The target is a universal stress protein from Moritella.

Target sequence: MTINNILCPTDFSDTANKAISYAAEMALKYDATLHLVSVINEIHGFDSFQVLAITPNDIHEHMLKITQEKLDELTTDIKPSIPLHTAVLEGHPSTEITQAAVNFDCDMIVIASHGRTGLEHILIGSVAESVTRQSHCPVLIVK

Starting binder sequence: LTKKELLEFMARAGVSEDKLEALKNIDDNIIAIVVVPHPDDGSYTYIHFYIDENGEERTLEITVQ

Predicted structure:
Amino acid sequence: MTINNILCPTDFSDTANKAISYAAEMALKYDATLHLVSVINEIHGFDSFQVLAITPNDIHEHMLKITQEKLDELTTDIKPSIPLHTAVLEGHPSTEITQAAVNFDCDMIVIASHGRTGLEHILIGSVAESVTRQSHCPVLIVK
Amino acid sequence: LTKKELLEFMARAGVSEDKLEALKNIDDNIIAIVVVPHPDDGSYTYIHFYIDENGEERTLEITVQ
């Protein structure tokens, strides 16, 4: 099995940072490209914002910018000797992650077991579970 | 997916009691899980990486239909 492209989604949690470290080491070992992606969910609760000068498009543009800045910060902490790409995606996390793996010709997905909620008794979080069921390639779940 | 839900799923899929007990015994020491899909028959292989009592990395493989 040849590994040329590794997808690693992140929600910027500590568990996701472990997953990134694993993915970066694998990319170095296999001489592969690392694809770091973050998925912005659909924004619910627009009608609950109290700032009248902000439109839904303004909120989306702001979130995209902040998310890309966070991804850029992460790249400064990763070994510069590996090929590295970043992308911000929008939609349902498991669907976007699985589609990105196809679009980038990924041979493996490296994903954290838990997202930001980090429930201790859960072995595999809902996003990771859904990705394993939809993925065309092996999924490494990092705890 | 909780530990209980995964164990129940594996039991219903016919995974042996010996493997289920082994999984229970390593649960707190699992550091990573690789899930390998097998499209030809729709099965999945779960490779659990864990640290044993001597601090060494070990694996437990369970294939589920």

All structures and effects on binding described here come from computation, and none has been measured by experiment.

## Variant V36I/Y44D

Following V36I/Y44D, the complex is predicted to show severely impaired binding, and the binder cannot be placed reliably. In the starting design, Val36 on the binder's first strand only grazes target Pro138, while Tyr44 on its second strand hydrogen-bonds to the backbone of target Arg133. A short, charged aspartate may be unable to keep that bond, although the two swaps are not separated here.

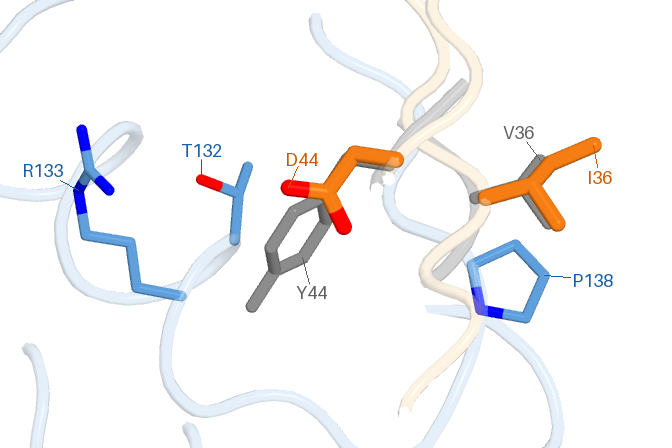
V36I/Y44D overlaid on the earlier pose, with old side chains in gray, new ones in orange, and target Thr132, Arg133 and Pro138 in blue. Each close-up shows one of several predicted models, with close polar atoms joined by dashes; a bond that most other predictions lack is treated as absent in the text.

## Variant L1I/V35W

The L1I/V35W variant shows far poorer predicted binding, with no dependable docking. Binder Leu1, in a loop, makes backbone hydrogen bonds with target Leu123 and Ile124 and rests against Glu129. Binder Val35 pairs with the backbone of target Val139 and lies against Thr132. Tryptophan may be too bulky for this close strand pairing, but the branched isoleucine could also contribute.

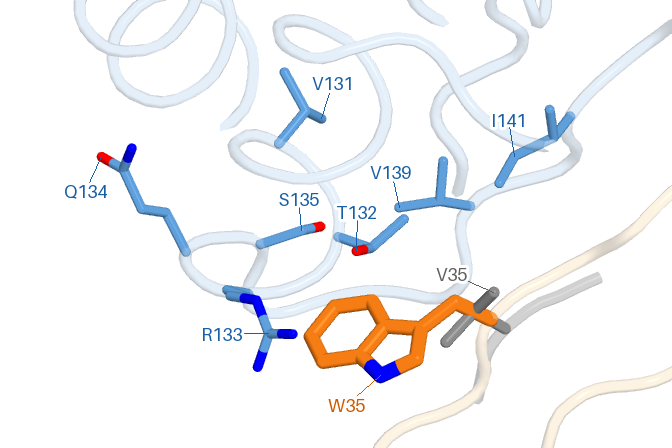
V35W overlaid on the earlier pose, near target Thr132, Ser135, Val139 and Ile141.

## Variant P37L

In the P37L variant, the modelled association with the target is much weaker than in the running best, still the starting design. Pro37, on the binder's first strand, sits against target Cys137, whereas leucine yields no trustworthy complex. Proline's compact ring restricts the backbone and may provide a shape that leucine cannot.

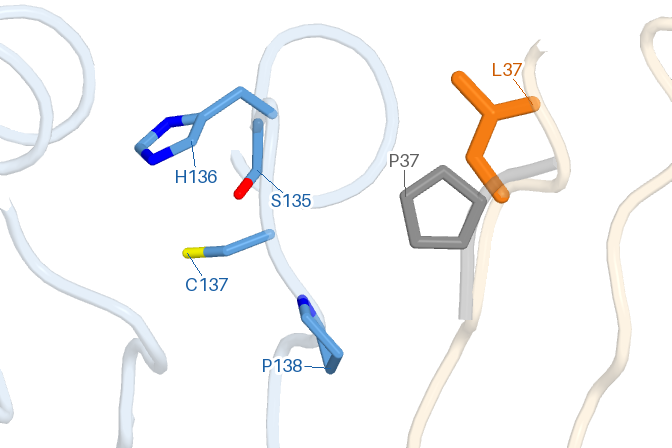
P37L superimposed on the earlier pose, beside target His136, Cys137 and Pro138.

## Variant I30T

With I30T, predicted affinity is greatly diminished versus the running best. Ile30, in the binder loop before the first strand, leans on target Lys143, and the threonine variant finds no reliable placement. Lysine has a long hydrocarbon stem, which a smaller, more polar residue probably covers less well.

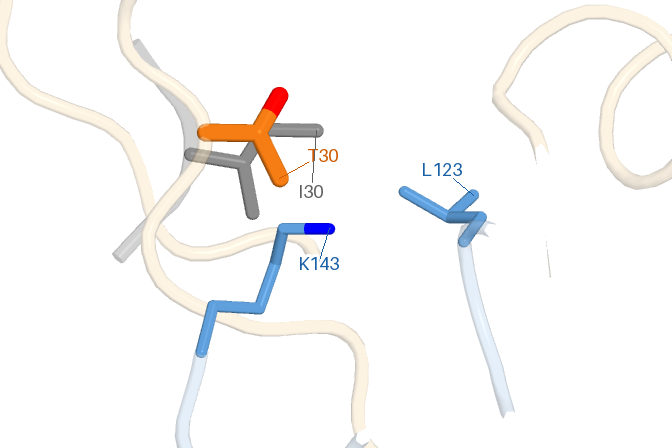
I30T overlaid on the earlier pose, with target Leu123 and Lys143.

## Variant V34Y

Following V34Y, computed binding is severely impaired. Val34, midway along the binder's first strand, contacts target Leu140, but with tyrosine the binder's position becomes uncertain. A rigid aromatic ring ending in a hydroxyl may fit this nonpolar patch poorly.

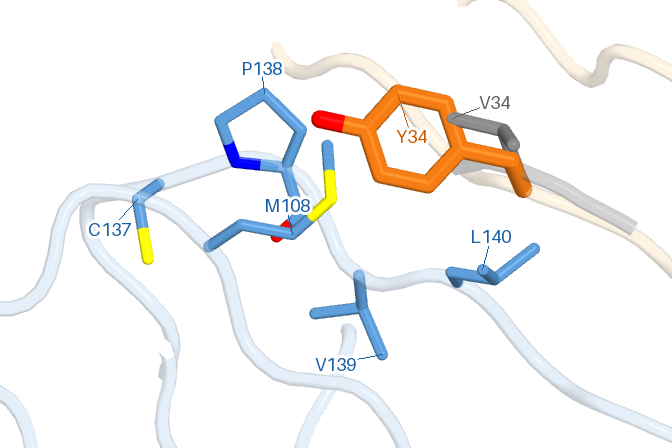
V34Y superimposed on the earlier pose, near target Met108, Pro138 and Leu140.

## Variant I30Q

The I30Q variant shows far poorer predicted binding. As with threonine, no credible complex emerges once binder Ile30, which lies against target Lys143, is replaced. Glutamine is longer than threonine, so their shared outcome suggests that the position needs hydrophobic character and that reach alone is insufficient.

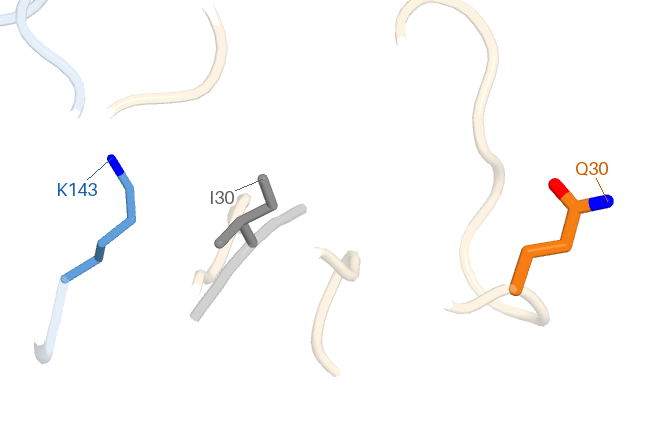
I30Q overlaid on the earlier pose, next to target Lys143.

## Variant V34L

In the V34L variant, the bond with the target is predicted to be much stronger than in the running best. Binder Leu34 meets target Leu140 just as valine does, so no new partner explains the size of the gain. Leucine's extra carbon may fill the nonpolar space more snugly without tyrosine's rigid bulk. V34L is carried forward.

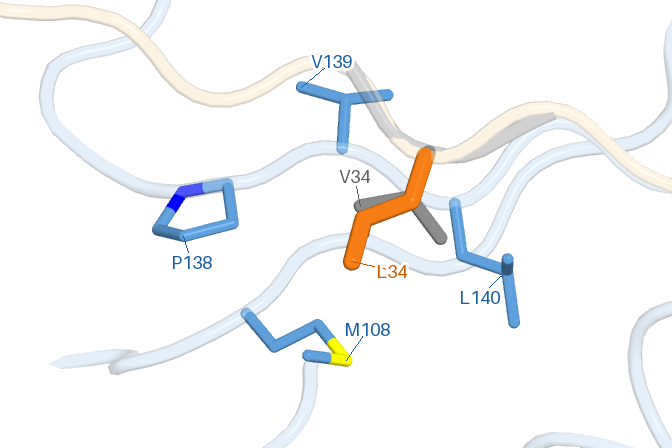
V34L with target Met108, Pro138, Val139 and Leu140.

## Variant A32W

With A32W, predicted affinity stays near that of the running best. Ala32, on the binder's first strand, only brushes target Leu140, Ile141 and Val142, whereas tryptophan settles against target Tyr22 and Leu140. However, binder Leu1 loses its packing against target Ile124, as does binder Ile33 against target Leu123. The gains and losses may cancel, and the swap is not kept.

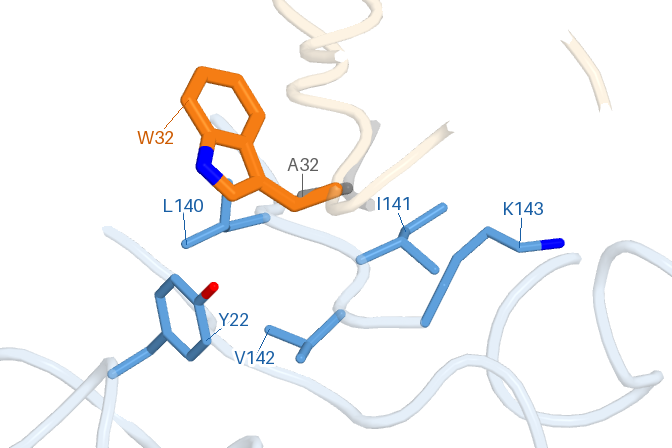
A32W among target Tyr22, Leu140, Ile141 and Val142.

## Variant I33K/V35Y

Following I33K/V35Y, the complex shows severely impaired binding in the prediction and has no well-defined arrangement. Binder Ile33 and Val35 ordinarily hydrogen-bond to the backbone of target Ile141 and Val139, with their side chains against Leu123 and Ile124, and Thr132, respectively. Lysine brings a charge into nonpolar surroundings and tyrosine adds bulk, and either could disrupt the pairing.

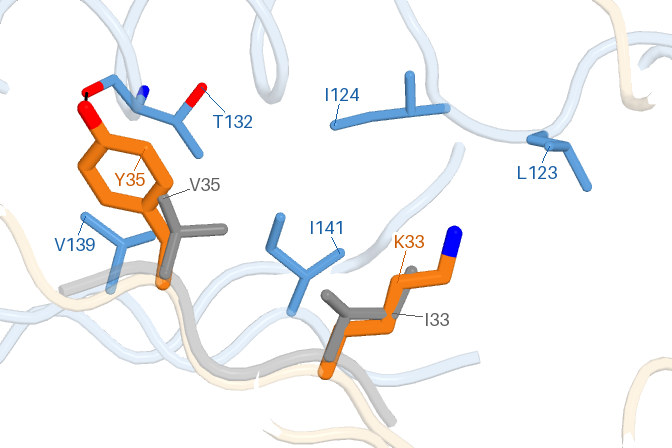
I33K/V35Y with target Leu123, Ile124, Thr132, Val139 and Ile141.

## Variant T2H

The T2H variant shows essentially unchanged predicted binding. Thr2, in the binder's opening loop, skims target His121, Ile122 and Leu123, and histidine skims only His121 and Ile122. Binder Ile33 also loses its contact with target Leu123, at no evident cost. Neither residue at position 2 appears to contribute much, and threonine stays.

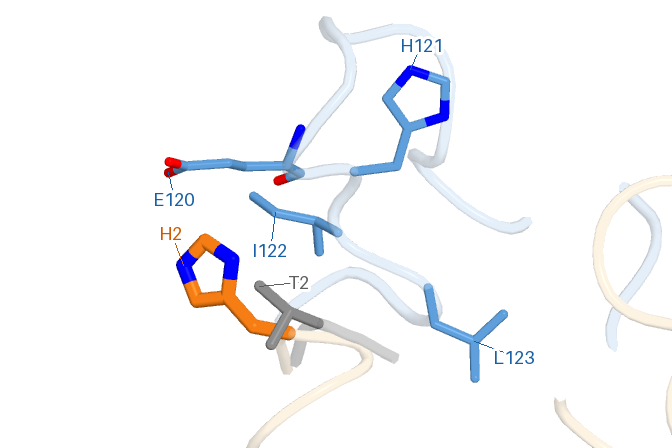
T2H beside target His121, Ile122 and Leu123.

## Variant L1M/I30L

In the L1M/I30L variant, the computed association is stronger than in the running best. Binder Met1 preserves leucine's backbone hydrogen bonds to target Leu123 and Ile124 and its packing against Ile124 and Glu129. Binder Leu30 keeps target Lys143 and also reaches Leu123, while neighbouring binder Ile31 gains contact with target Tyr22. Broader nonpolar packing is a plausible cause, though neither swap can be credited alone. Both are carried forward.

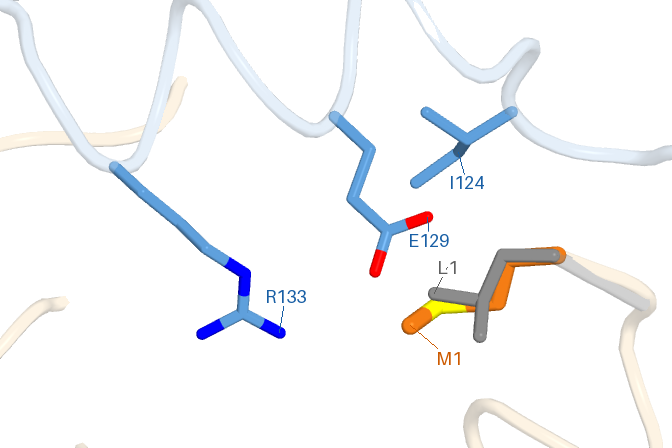
L1M with target Ile124, Glu129 and Arg133.

## Variant L34M

With L34M, the expected affinity of the running best is roughly retained. Binder Leu34 rests on target Leu140, and methionine extends to Met108 and Pro138 as well. The wider reach brings no clear benefit, suggesting that either flexible hydrophobic side chain fills the site adequately. Leucine remains.

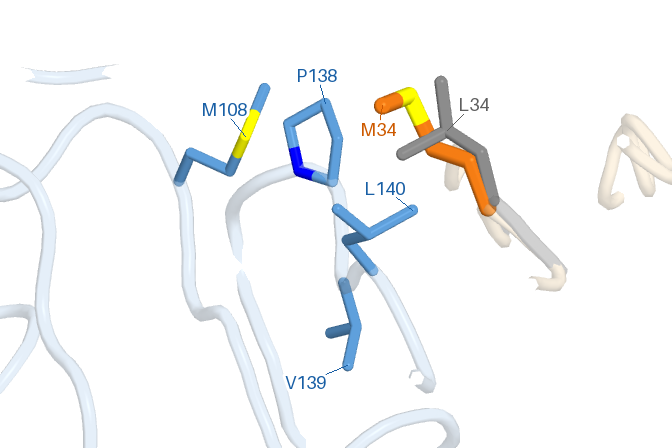
L34M near target Met108, Pro138 and Leu140.

## Variant M1L/T2D

Following M1L/T2D, the complex is predicted to show impaired binding. Returning binder position 1 to leucine preserves the backbone hydrogen bonds and the contact with target Glu129, but gives up packing against target Ile124. Binder Asp2 lies closer against target His121 than threonine does. The cost may come from the lost packing or from partly shielding a charge from water, and neither swap is adopted.

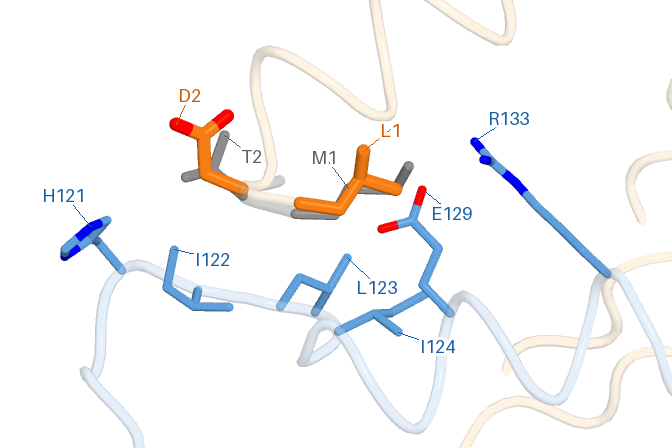
M1L/T2D with target His121, Leu123, Ile124 and Glu129.

## Variant L6Y

The L6Y variant shows better predicted binding. Leu6, on the binder's first helix, scarcely reaches target Leu123, whereas tyrosine lies against both Leu123 and Ile124. Binder Met1 and Ile33 cease to pack against target Ile124, so the ring appears to take over this hydrophobic patch and cover it more effectively. L6Y joins the running best.

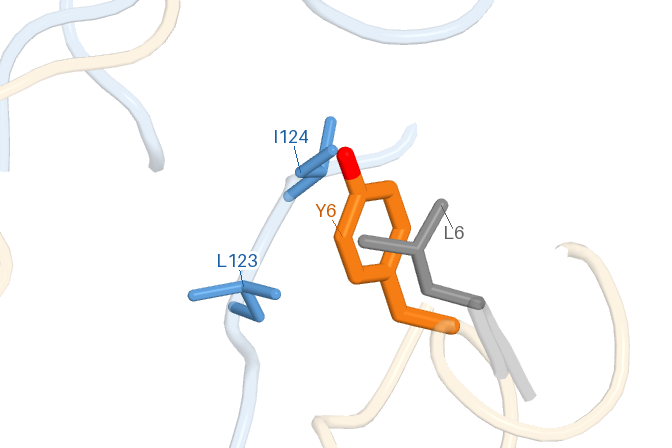
L6Y beside target Leu123 and Ile124.

## Variant P37Y

In the P37Y variant, the modelled bond with the target is weaker than in the running best. Binder Pro37 nestles against target Cys137 and Pro138, while tyrosine makes no lasting contact despite its size. Together with P37L, this points to a preference for proline's compact shape, and proline is retained.

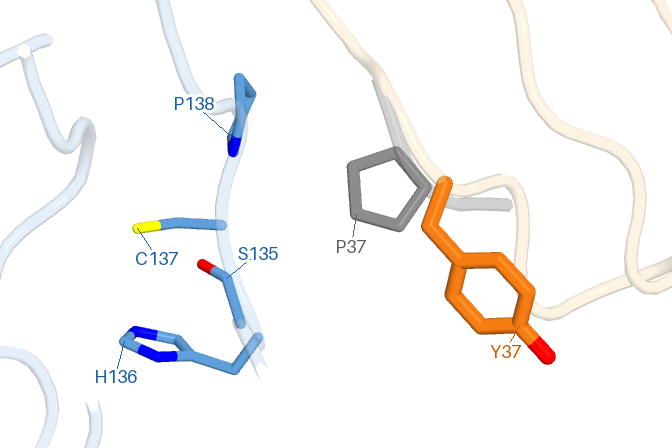
P37Y with target His136, Cys137 and Pro138.

## Variant K3V/V36P

With K3V/V36P, predicted affinity falls far below that of the running best. Lys3, on the binder's first helix, sits near the like charge of target Lys143, and valine removes that charge while only grazing target His121 and Leu123. Binder Val36 now packs against target Pro138, which proline hardly reaches. The binder also shifts, and its Met1 loses target Glu129. Proline lacks a backbone amide hydrogen and may distort the strand, outweighing any electrostatic relief, but its effect is not isolated.

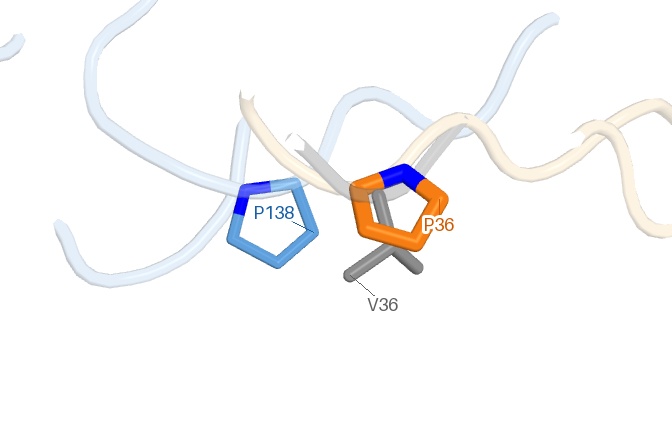
V36P next to target Pro138.

## Variant V36I

Following V36I, computed binding is essentially unchanged. Valine and isoleucine both suit a strand and both rest on target Pro138, so the binder keeps Val36. This tolerance suggests that Y44D drives the loss in V36I/Y44D, although the surrounding sequence differs.

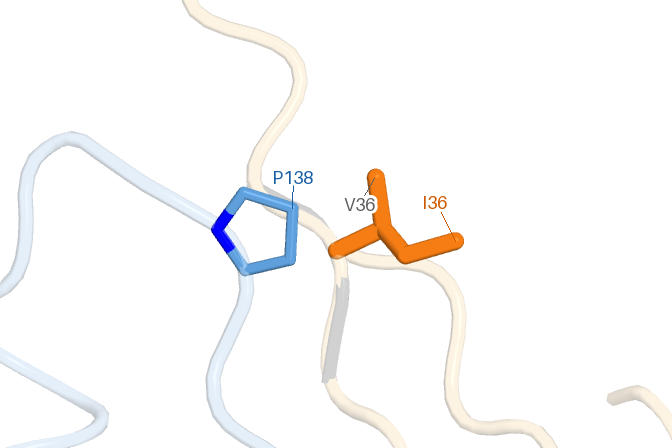
V36I next to target Pro138.

## Variant Y6V/I33V

The Y6V/I33V variant shows far poorer predicted binding. Binder Val6 still contacts target Leu123 but no longer reaches Ile124. Binder Val33 maintains the backbone hydrogen bond to target Ile141, while binder Ala32 loses its packing against target Leu140. Shrinking both side chains probably leaves the hydrophobic interface underfilled, though each swap's share is unknown.

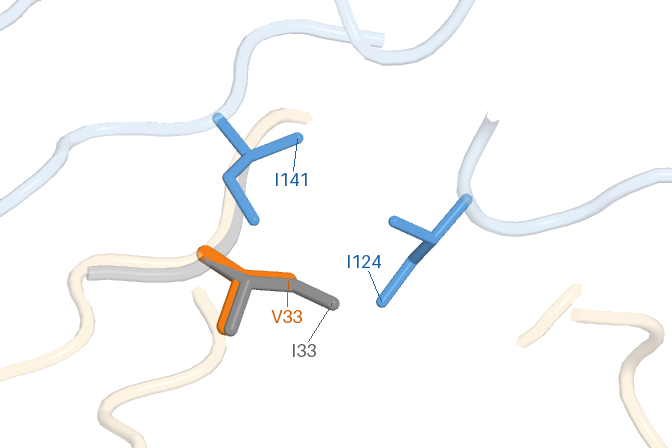
I33V with target Ile124 and Ile141.

## Variant A32L/P37L

In the A32L/P37L variant, the association is predicted to be much weaker than in the running best, with no reliable bound position. Before the swaps, binder Ala32 contacts target Leu140, and binder Pro37 contacts target Cys137 and Pro138. P37L is the likelier cause, since it is very damaging alone in the starting design and position 32 tolerates even tryptophan. A cost from A32L cannot be excluded.

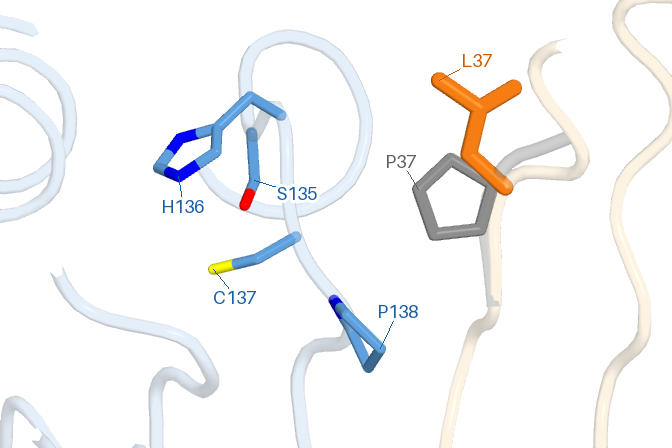
P37L overlaid on the earlier pose, near target Ser135, His136, Cys137 and Pro138.

## The resulting design and the target's preferences

The best design overall is L1M/L6Y/I30L/V34L. It is predicted to bind far better than the starting design, and its interface is modelled with confidence.

Final binder sequence: MTKKEYLEFMARAGVSEDKLEALKNIDDNLIAILVVPHPDDGSYTYIHFYIDENGEERTLEITVQ

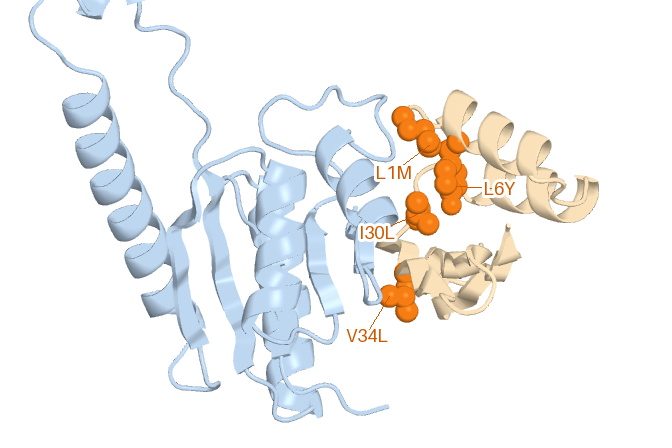
The final complex, with the target in pale blue, the binder in pale orange and the side chains of L1M/L6Y/I30L/V34L as orange spheres.

The predictions favor a binder whose first strand pairs with the target's end segment, through backbone hydrogen bonds from binder Ile31, Ile33 and Val35 to target Lys143, Ile141 and Val139. Along this strand they favor leucine or methionine at position 34 against target Leu140, valine or isoleucine at 36 against target Pro138, and proline at 37 against target Cys137 and Pro138. Alanine suffices at 32, and loop position 30 prefers leucine or isoleucine beside target Lys143.

The other anchor is the target loop at Leu123 and Ile124, held by the backbone of binder position 1 and covered by tyrosine at binder position 6. Methionine at 1 is favored in combination with leucine at 30.

The predictions argue against threonine or glutamine at binder position 30, tyrosine at 34, and leucine or tyrosine at 37. With less certainty, because the evidence comes from paired swaps, they also discourage lysine at 33, large aromatics at 35, proline at 36, aspartate at 44, and shrinking positions 6 and 33 together.